# Computational notebook: a nanobody against an RNA-polymerase-subunit kinase

The target is an [RNA-polymerase]-subunit kinase from *Oryza*.

Target sequence: MKPAGKPYDLCRPGTLPYTSPEQLAGNRCYGPAVDMWALGCIMGELLTGAPLFGGDMTEKELLADLTANLCDQLKELLYDVLPELSPAAREVLSGLLAFDPEKRMTAVEALEHRWFADEPKKAEFPGFA

Starting nanobody: QVKLEESGGGLVQAGGSLRLSCAASGRTRLIRSMGWFRQTPGKERELVAAISWVFGTTHYADSVKGRFTISRDNAKSTVYLQMNSLKPEDTAVYYCAAELRFNPEDYWGPGTQVTVSS

The predicted pose of the binder on its target:
């Protein structure tokens, strides 16, 4: 049976590396922005070969780490660890991993992004630095 | 890429103390955790102690709890293992290990011998 009270599968302990900051902060366990964060975590893991976040941490520790350090961690990821990542791919990954769910890239924005059009020559679009 | 260098091993009598150090160099900003493993001949490496880099959360093997203390100095990118009340069964090669953010591979030092005589 699918439990009527289980709309929050993404809140399970085995999903901690993919749990969004708002889930960690307030048990907002579903919704489009939560899924987009998880997608960013998956994309980053595929690119690096390792989960981006979590590890031997509690939920409170992970929230504290993301709250204080996510901006610097993303700069290290995008420019130090993955220096060959295209500007378009960087925009997608950073957009998916926005701390604030209201600023996070939506599914529509991701699907319309130039990265999926395979058009890296749209250089007039400013890159992030 | 980090490089790990252990120091502080040696010979000590049972009941004595040693302090191991492990200094990391290279991309030390990416360190997520560091720890110590040990290995005796014919056996697999076993975790002795680990410490998370940002929060300092510690983990210990049951066999060393209350006797060993792991600590870190983030400014020096160094982890320490204070080993008190040493027993002959603590005799092993002690290896420093580091887990890095965004990296699937753990990094290991060359190891340092600790010998506890009765």
């Amino acid at each position: 049976m699918k439990p009527a009270g289980k709309p929050y599968d993404l809140c399970r302990p085995g999903t901690l590396p993919y749990t969004s900051p708002e889930q960690l902060a307030g048990n907002r366990c579903y919704g489009p922005a939560v899924d987009m964060w998880a997608l960013g975590c998956i994309m980053g893991e595929l690119l690096t070969g390792a989960p981006l976040f979590g590890g031997d941490m509690t939920e409170k520790e992970l929230l504290a780490d993301l709250t204080a350090n996510l901006c610097d961690q993303l700069k290290e990821l995008l420019y130090d660890v993955l220096p060959e990542l295209s500007p378009a791919a960087r925009e997608v990954l950073s957009g998916l991993l926005a701390f604030d769910p209201e600023k996070r890239m939506t599914a529509v924005e991701a699907l319309e992004h130039r990265w999926f059009a395979d058009e890296p020559k749209k250089a007039e679009f400013p890159g992030f630095a | 890429q980090v490089k790990l260098e252990e120091s502080g091993g040696g010979l000590v009598q049972a009941g004595g103390s040693l302090r191991l150090s492990c200094a990391a160099s290279g991309r030390t900003r990416l360190i997520r955790s560091m720890g110590w493993f040990r290995q005796t001949p014919g056996k697999e490496r076993e975790l002795v102690a680990a410490i998370s880099w940002v929060f300092g959360t510690t983990h210990y093997a049951d066999s060393v709890k209350g006797r060993f203390t792991i600590s870190r100095d983030n400014a020096k990118s160094t982890v320490y293992l204070q080993m008190n009340s040493l027993k002959p069964e603590d005799t092993a090669v002690y290896y420093c290990a580091a887990e890095l953010r965004f990296n699937p591979e753990d990094y290991w030092g060359p190891g340092t011998q600790v010998t506890v005589s009765s």

Structures and effects alike were computed, not measured: each reported effect rests on how a structure prediction model rated the interface. Residues are numbered sequentially along each chain.

## CDR1 and CDR3 beside the acidic helices

The first step combined L30R and V54A with E99R. In our computational screen, this set was predicted to strengthen binding, and it became the current lead. Binder Leu30 in CDR1 had packed against target Glu76; Arg30 formed salt bridges with Glu76 and Asp80. In CDR3, Glu99 had no steady contact, while Arg99 packed on target Leu10. Position 54 in CDR2 contributed little before or after. The pose also shifted, bringing binder Ser33 into a hydrogen bond with target Asp56. Added positive charge near acidic residues probably helped, though the mutations were not separated.

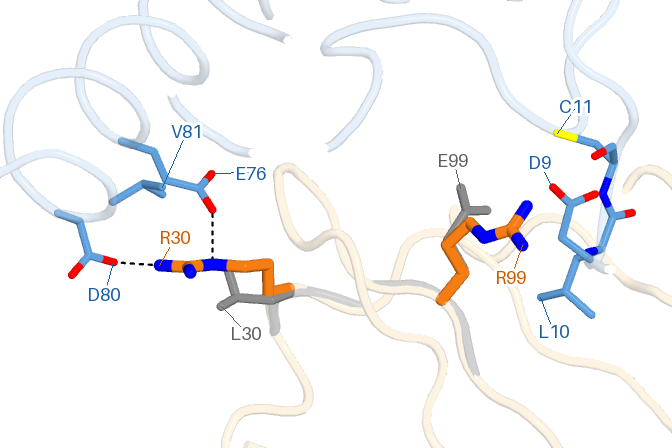
L30R and E99R near target Leu10, Glu76 and Asp80, with the old side chains gray, the new ones orange and the target blue, and the old binder laid onto the new pose. Here and below, any dashes link polar atoms that lie close in one sampled model; some don't hold up in repeat predictions, and the text doesn't count them.

The next step tried S33G, F55K and F102Y. With these mutations, the binder's affinity for the target was predicted to fall far below that of the current lead, which was kept. Ser33 had hydrogen-bonded to target Asp56, Phe55 had packed on Met57, Glu61 and Asp65, and Phe102 had covered Leu52, Gln73, Glu76, Leu77 and Val81. The model could not settle on a reliable placement for the variant, so its new contacts are unknown. One likely cost is that Gly33 has no side chain to replace serine's hydrogen bond.

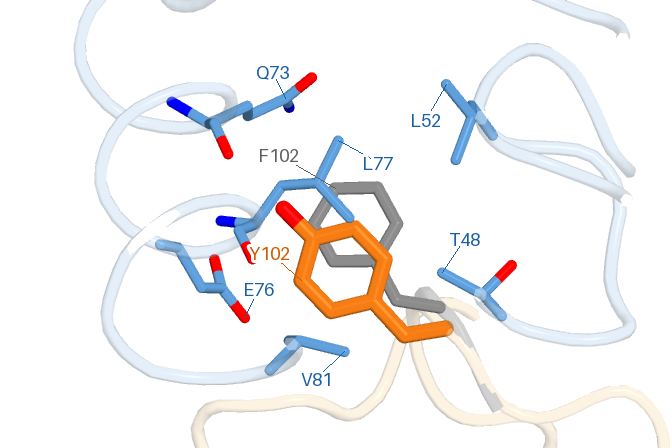
F102Y near target Leu52, Gln73, Leu77 and Val81, with the variant laid onto the earlier design's pose.

So here's the deal with the R27K, S33K and F102P variant: it was predicted to bind the target far worse, and the current lead stood. Arg27 had made a salt bridge with target Asp80, a role lysine's charge could in principle fill. Ser33 and Phe102 still had the contacts described above. No dependable bound arrangement emerged. Proline lacks the aromatic ring of Phe102, which may have weakened the hold on the Leu52–Leu77–Val81 patch.

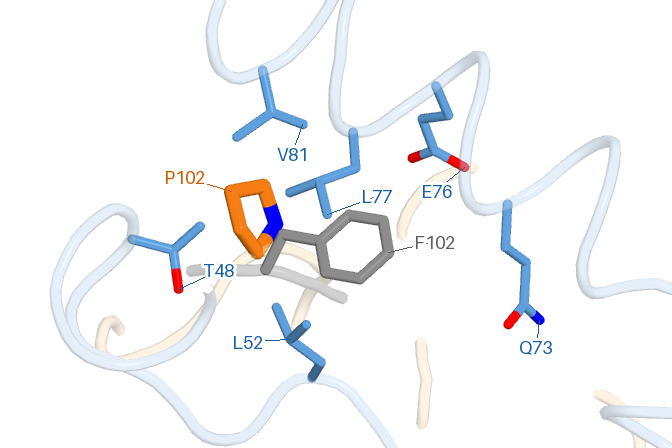
F102P near target Leu52, Gln73, Leu77 and Val81, with the variant laid onto the earlier design's pose.

## CDR2 beside Asp56 and Glu61

Predicted binding, given A50F, F55L and A97L, rose, and this variant became the current lead. In CDR2, Ala50 had hardly met the target, while Phe50 packed on Asp56. Leu55 kept packing on Glu61 but gave up Phe55's contacts with Met57 and Asp65. Residue 97 in CDR3 had no steady contact either way. As the pose shifted, binder Arg32 exchanged its hydrogen bond to the backbone of Leu52 for one to the backbone of Gly55, and gained a salt bridge with Asp56. The larger side chain at 50 may have supplied useful surface, but its share of the gain is unresolved.

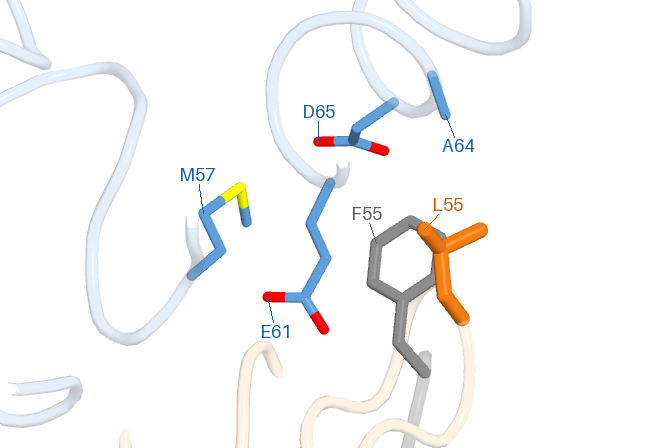
F55L near target Met57, Glu61, Ala64 and Asp65.

Entry A54D, H59I, R99A — predicted effect: strongly unfavorable for binding. The current lead was retained. Ala54 had sat lightly beside target Asp65; Asp54 put a like charge there. Ile59 gained packing on Pro7, where His59 had held no steady contact. In CDR3, Arg99 had formed a salt bridge with Asp56, and Ala99 formed nothing steady. Binder Arg32 also lost its contacts with Gly55. Charge is the likeliest explanation: the variant added a negative group and removed a positive one beside an acidic surface.

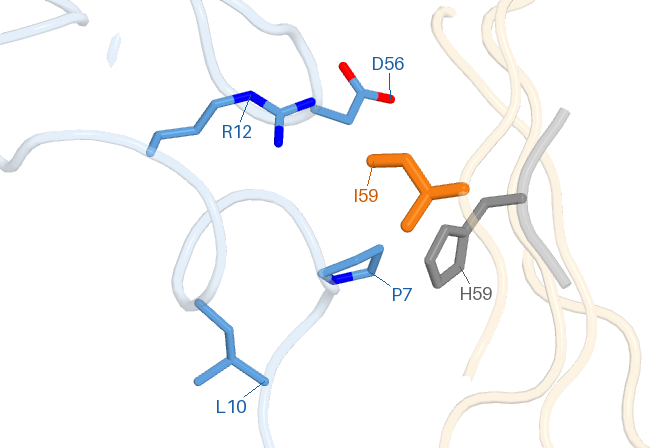
H59I near target Pro7, Leu10, Arg12 and Asp56.

Mut R30S, F50G, N103I | predicted affinity flag: DOWN. The drop was plain, and the current lead stayed in place. Arg30's salt bridges with target Glu76 and Asp80 gave way to a single hydrogen bond from Ser30 to Glu76. Gly50 lost Phe50's packing on Asp56, while residue 103 in CDR3 only grazed Ala50 in both versions. Arg29 picked up a salt bridge with Asp80 as Arg27 lost its own. The smaller side chains at 30 and 50 probably left less to hold the target.

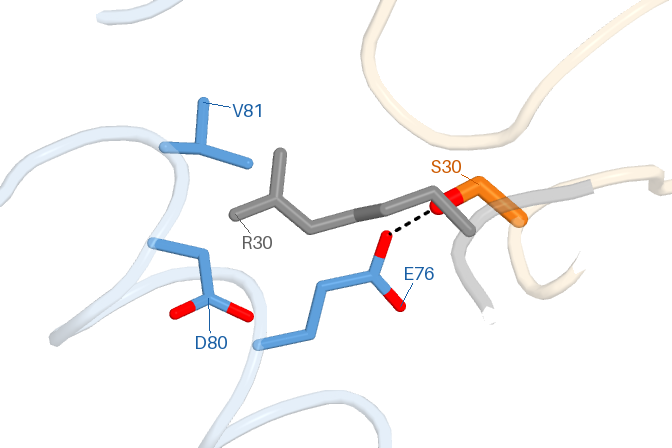
R30S near target Glu76, Asp80 and Val81.

In our computational screen, S33R, A54K and T57R together were predicted to weaken binding greatly, so the current lead was unchanged. Ser33 had hydrogen-bonded to target Asp56, and Thr57 in CDR2 had both hydrogen-bonded to and packed on Glu61. Ala54 had only brushed Asp65. All three replacements are positively charged, which should suit acidic neighbors, yet no trustworthy pose was found. The available contacts do not explain the failure.

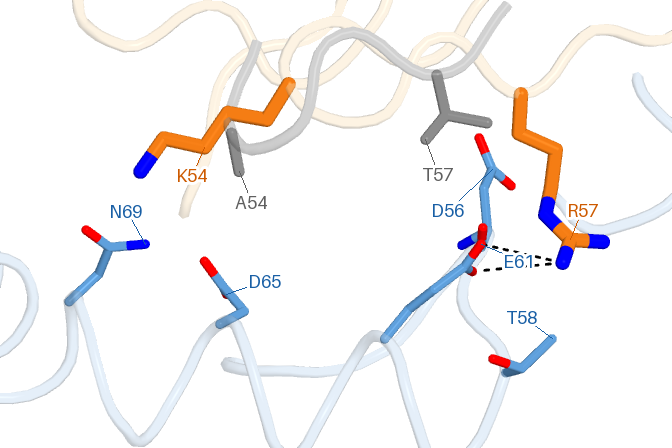
A54K and T57R near target Asp56, Glu61, Asp65 and Asn69.

With F50W, S52Y and F102V, the binder's affinity was predicted to fall by a large margin, and the current lead was kept. Phe50 had packed on target Asp56, Ser52 in CDR2 had no steady contact, and Phe102 had spanned the patch from Leu52 to Val81. The variant's placement was too uncertain to read. Valine is smaller than phenylalanine and has no ring, so weaker coverage by residue 102 is a plausible contributor.

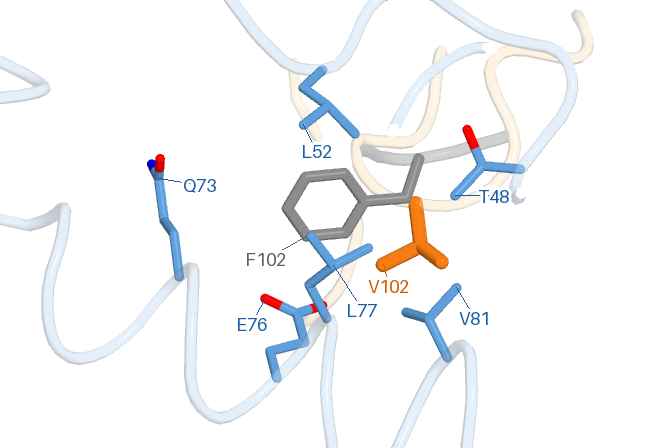
F102V near target Leu52, Gln73, Leu77 and Val81, with the variant laid onto the earlier design's pose.

## CDR1 charges and the patch under Phe102

So here's the deal with R30M, R32A and T57K: the variant was predicted to bind far worse, and the current lead remained. Arg30 had paired with target Glu76 and Asp80, Arg32 had paired with Asp56 and held Gly55, and Thr57 had contacted Glu61. The new arrangement could not be resolved. Losing two positive charges opposite acidic residues probably hurt, even with a lysine added at 57.

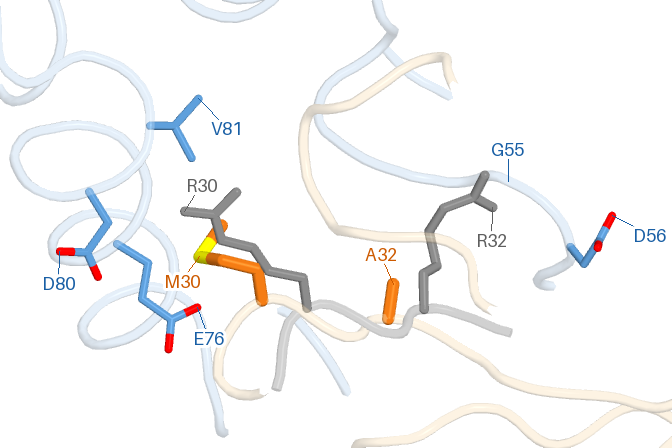
R30M and R32A near target Gly55, Asp56, Glu76 and Asp80.

Predicted binding, given R30Y, F102L and P104S, dropped sharply; the current lead did not change. Tyr30 lacked the charge that had served Arg30 beside target Glu76 and Asp80. Leu102 replaced the ring packed across Leu52, Gln73, Glu76, Leu77 and Val81, and Ser104 replaced a CDR3 proline that had rested on Gly49 and Ala50. No clear docked structure followed. Leucine is greasy but not aromatic, so the missing ring may matter.

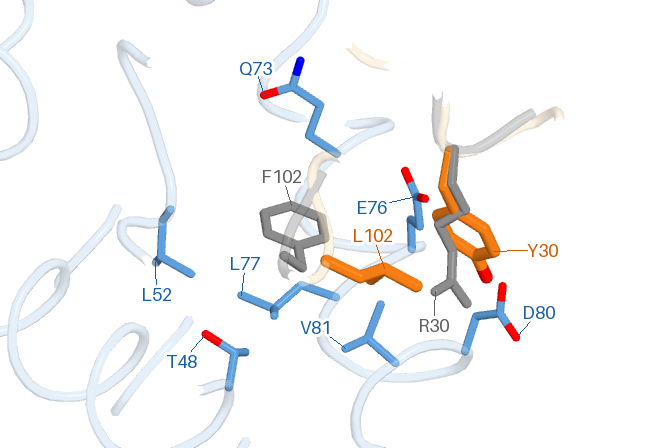
R30Y and F102L near target Leu52, Leu77, Asp80 and Val81, with the variant laid onto the earlier design's pose.

Entry R30K, S33F, F102L — predicted effect: very unfavorable for binding. The current lead was carried on. Lysine preserved the positive charge at 30, but Phe33 could not renew Ser33's side-chain hydrogen bond to target Asp56. Leu102 again stood in for the ring on the Leu52–Val81 patch. The model gave no firm placement. The lost polar group at 33 is one reasonable suspect.

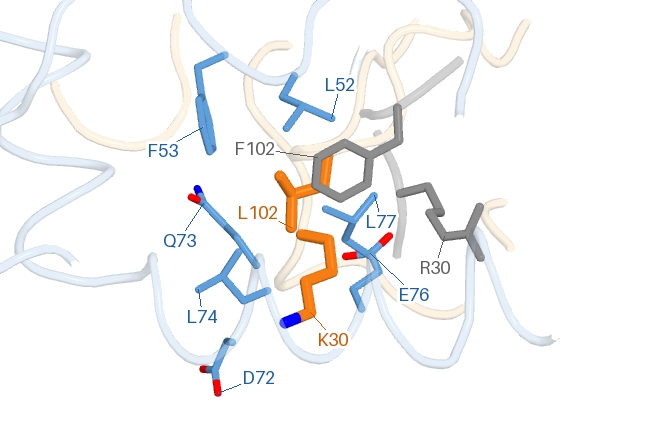
R30K and F102L near target Leu52, Gln73, Glu76 and Leu77.

Mut R32N, R99K, F102L | predicted affinity flag: DOWN, by a large margin. The current lead held. Arg32 and Arg99 had both formed salt bridges with target Asp56, and Arg32 had also held the backbone of Gly55. Asn32 is uncharged, whereas Lys99 keeps its charge; Leu102 loses the aromatic ring. With the variant's position unclear, the reduced charge near Asp56 is only a tentative explanation.

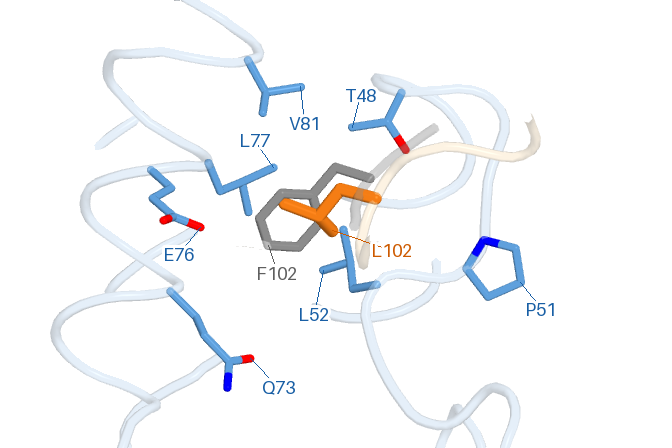
F102L near target Leu52, Gln73, Leu77 and Val81.

In our computational screen, F50Y, R101F and F102T were predicted to weaken binding severely, leaving the current lead as it was. Phe50 had packed on target Asp56. In CDR3, Arg101 had packed on Gln73 and paired with Glu76, while Phe102 had covered the neighboring hydrophobic patch. The model offered no settled pose. Threonine is smaller and more polar than phenylalanine, a likely poor match for Leu52, Leu77 and Val81.

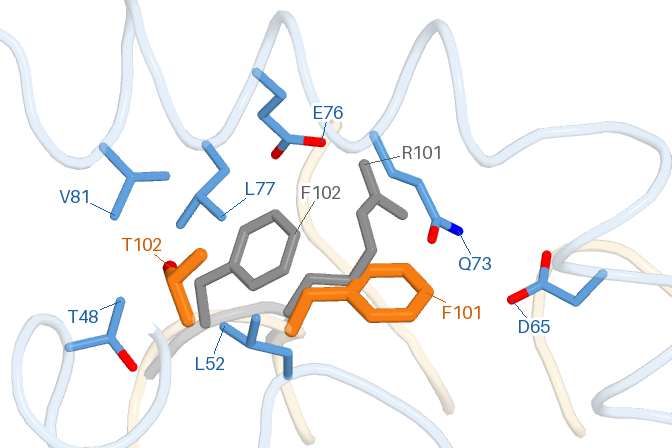
R101F and F102T near target Leu52, Gln73, Glu76 and Leu77, with the variant laid onto the earlier design's pose.

## The Gly49–Thr58 loop and its flanking helices

With S52N, F102V and P104S, affinity was predicted to fall far below that of the current lead, which was kept. This time the contacts were readable. Asn52 gained packing on target Glu61, but Val102 kept only Gln73 and Leu77 of Phe102's broader footprint. Ser104 lost proline's packing on Gly49 and Ala50, and Arg32 let go of Gly55. The smaller residue 102 probably covered too little of the patch, although the whole pose had moved.

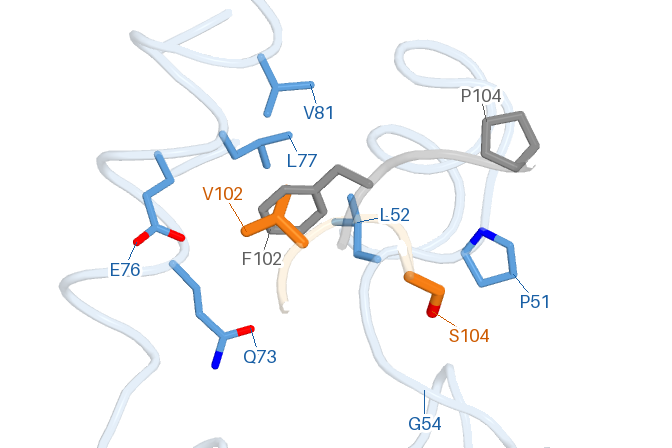
F102V and P104S near target Pro51, Leu52, Gln73 and Leu77.

So here's the deal with R30G, R32N and N103V: the variant was predicted to bind about the same, and the current lead was not replaced. Gly30 made only marginal contact with target Glu76, and Arg27 lost its salt bridge with Asp80. Asn32 gave up the salt bridge with Asp56 but kept the hydrogen bond to the backbone of Gly55. Residue 103 stayed at the edge of Ala50. The contacts do not show why losing so much charge pairing cost so little.

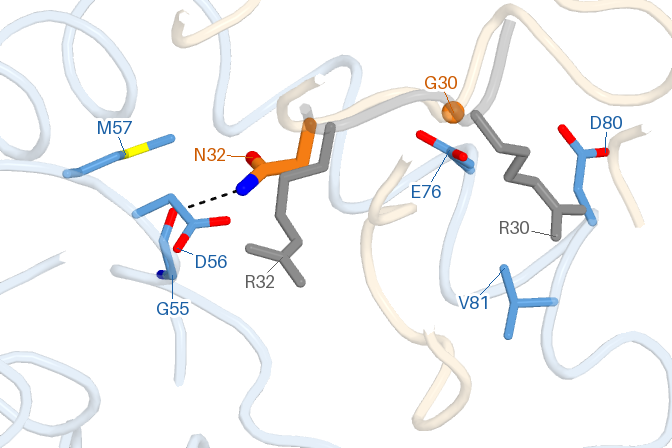
R30G and R32N near target Gly55, Asp56, Glu76 and Asp80.

Predicted binding, given R30I, R32I and R99T, fell steeply, and the current lead stayed. Ile30 still packed on target Glu76, Ile32 packed on Gly55 and Met57, and Thr99 hydrogen-bonded to Asp56. The salt bridges of all three arginines were gone, however, and Arg101 lost its own with Glu76 as the pose moved. Removing three positive charges from an acidic site is the probable cause.

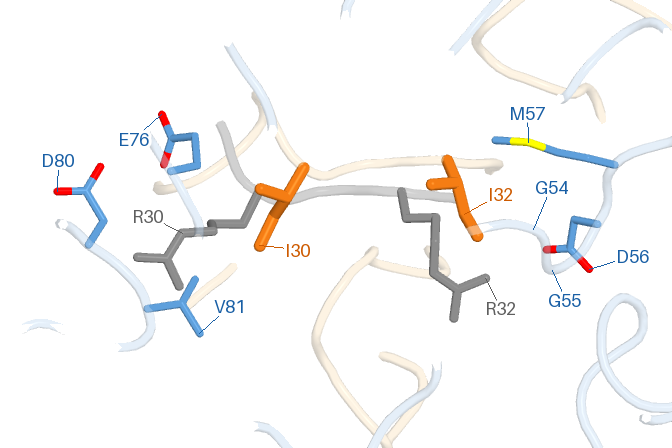
R30I and R32I near target Gly55, Asp56, Met57 and Glu76.

Entry R27Y, S52L, A54K — predicted effect: highly favorable for binding. This variant became the current lead. Tyr27 lost Arg27's salt bridge with target Asp80 and found no steady replacement. Leu52, where serine had made no steady contact, packed on Asp56, Met57 and Glu61. Lys54 merely skimmed Asn69. Nearby, Leu55 gained packing on Asp65 and His59 a hydrogen bond to Glu61. The larger, hydrophobic Leu52 probably contributed through its contact with Met57, but the three mutations were not tested apart.

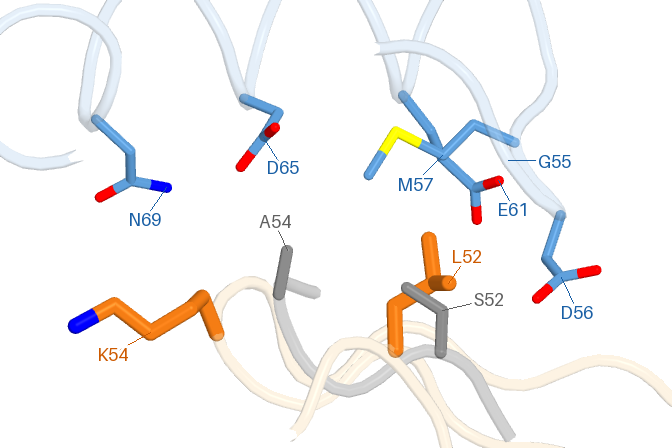
S52L and A54K near target Asp56, Met57, Glu61 and Asn69.

That variant was the overall best, predicted to bind far better than the starting nanobody.

Final design: QVKLEESGGGLVQAGGSLRLSCAASGYTRRIRSMGWFRQTPGKERELVAFILWKLGTTHYADSVKGRFTISRDNAKSTVYLQMNSLKPEDTAVYYCLARLRFNPEDYWGPGTQVTVSS

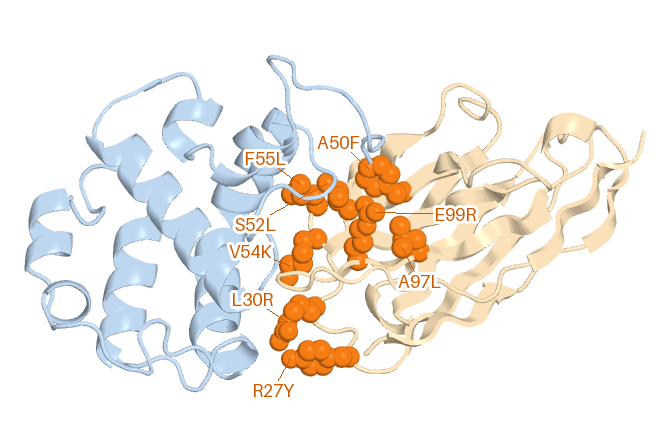
The whole final complex, with the target pale blue, the binder pale orange and the side chains that differ from the start shown as orange spheres.

## What this target wants from a binder

The predictions favor an aromatic Phe102 over target Leu52, Gln73, Glu76, Leu77 and Val81. Tyrosine, proline, leucine, valine and threonine all appeared there in much weaker variants, though always with other mutations.

Around that patch, they favor positive charge facing the acidic residues: Arg99 and Arg32 toward Asp56, Arg101 toward Glu76, and Arg30 toward Glu76. Not every charge was essential: Gly30 with Asn32 was predicted to cost little, and Tyr27 was tolerated in the best design. Placing a negative charge at 54, near Asp65, looks unwise.

In CDR2, Phe50 against Asp56, Leu52 against Met57 and its neighbors, and Leu55 along Glu61, Ala64 and Asp65 form the favored set. Small polar Ser33 and Thr57 are best kept for their hydrogen bonds to Asp56 and Glu61; bulky or charged replacements appeared only in much weaker combinations. Pro104 beside Ala50 also merits keeping, since both variants with serine there fell sharply. Because mutations were tested in groups, these are preferences to test singly, not settled rules.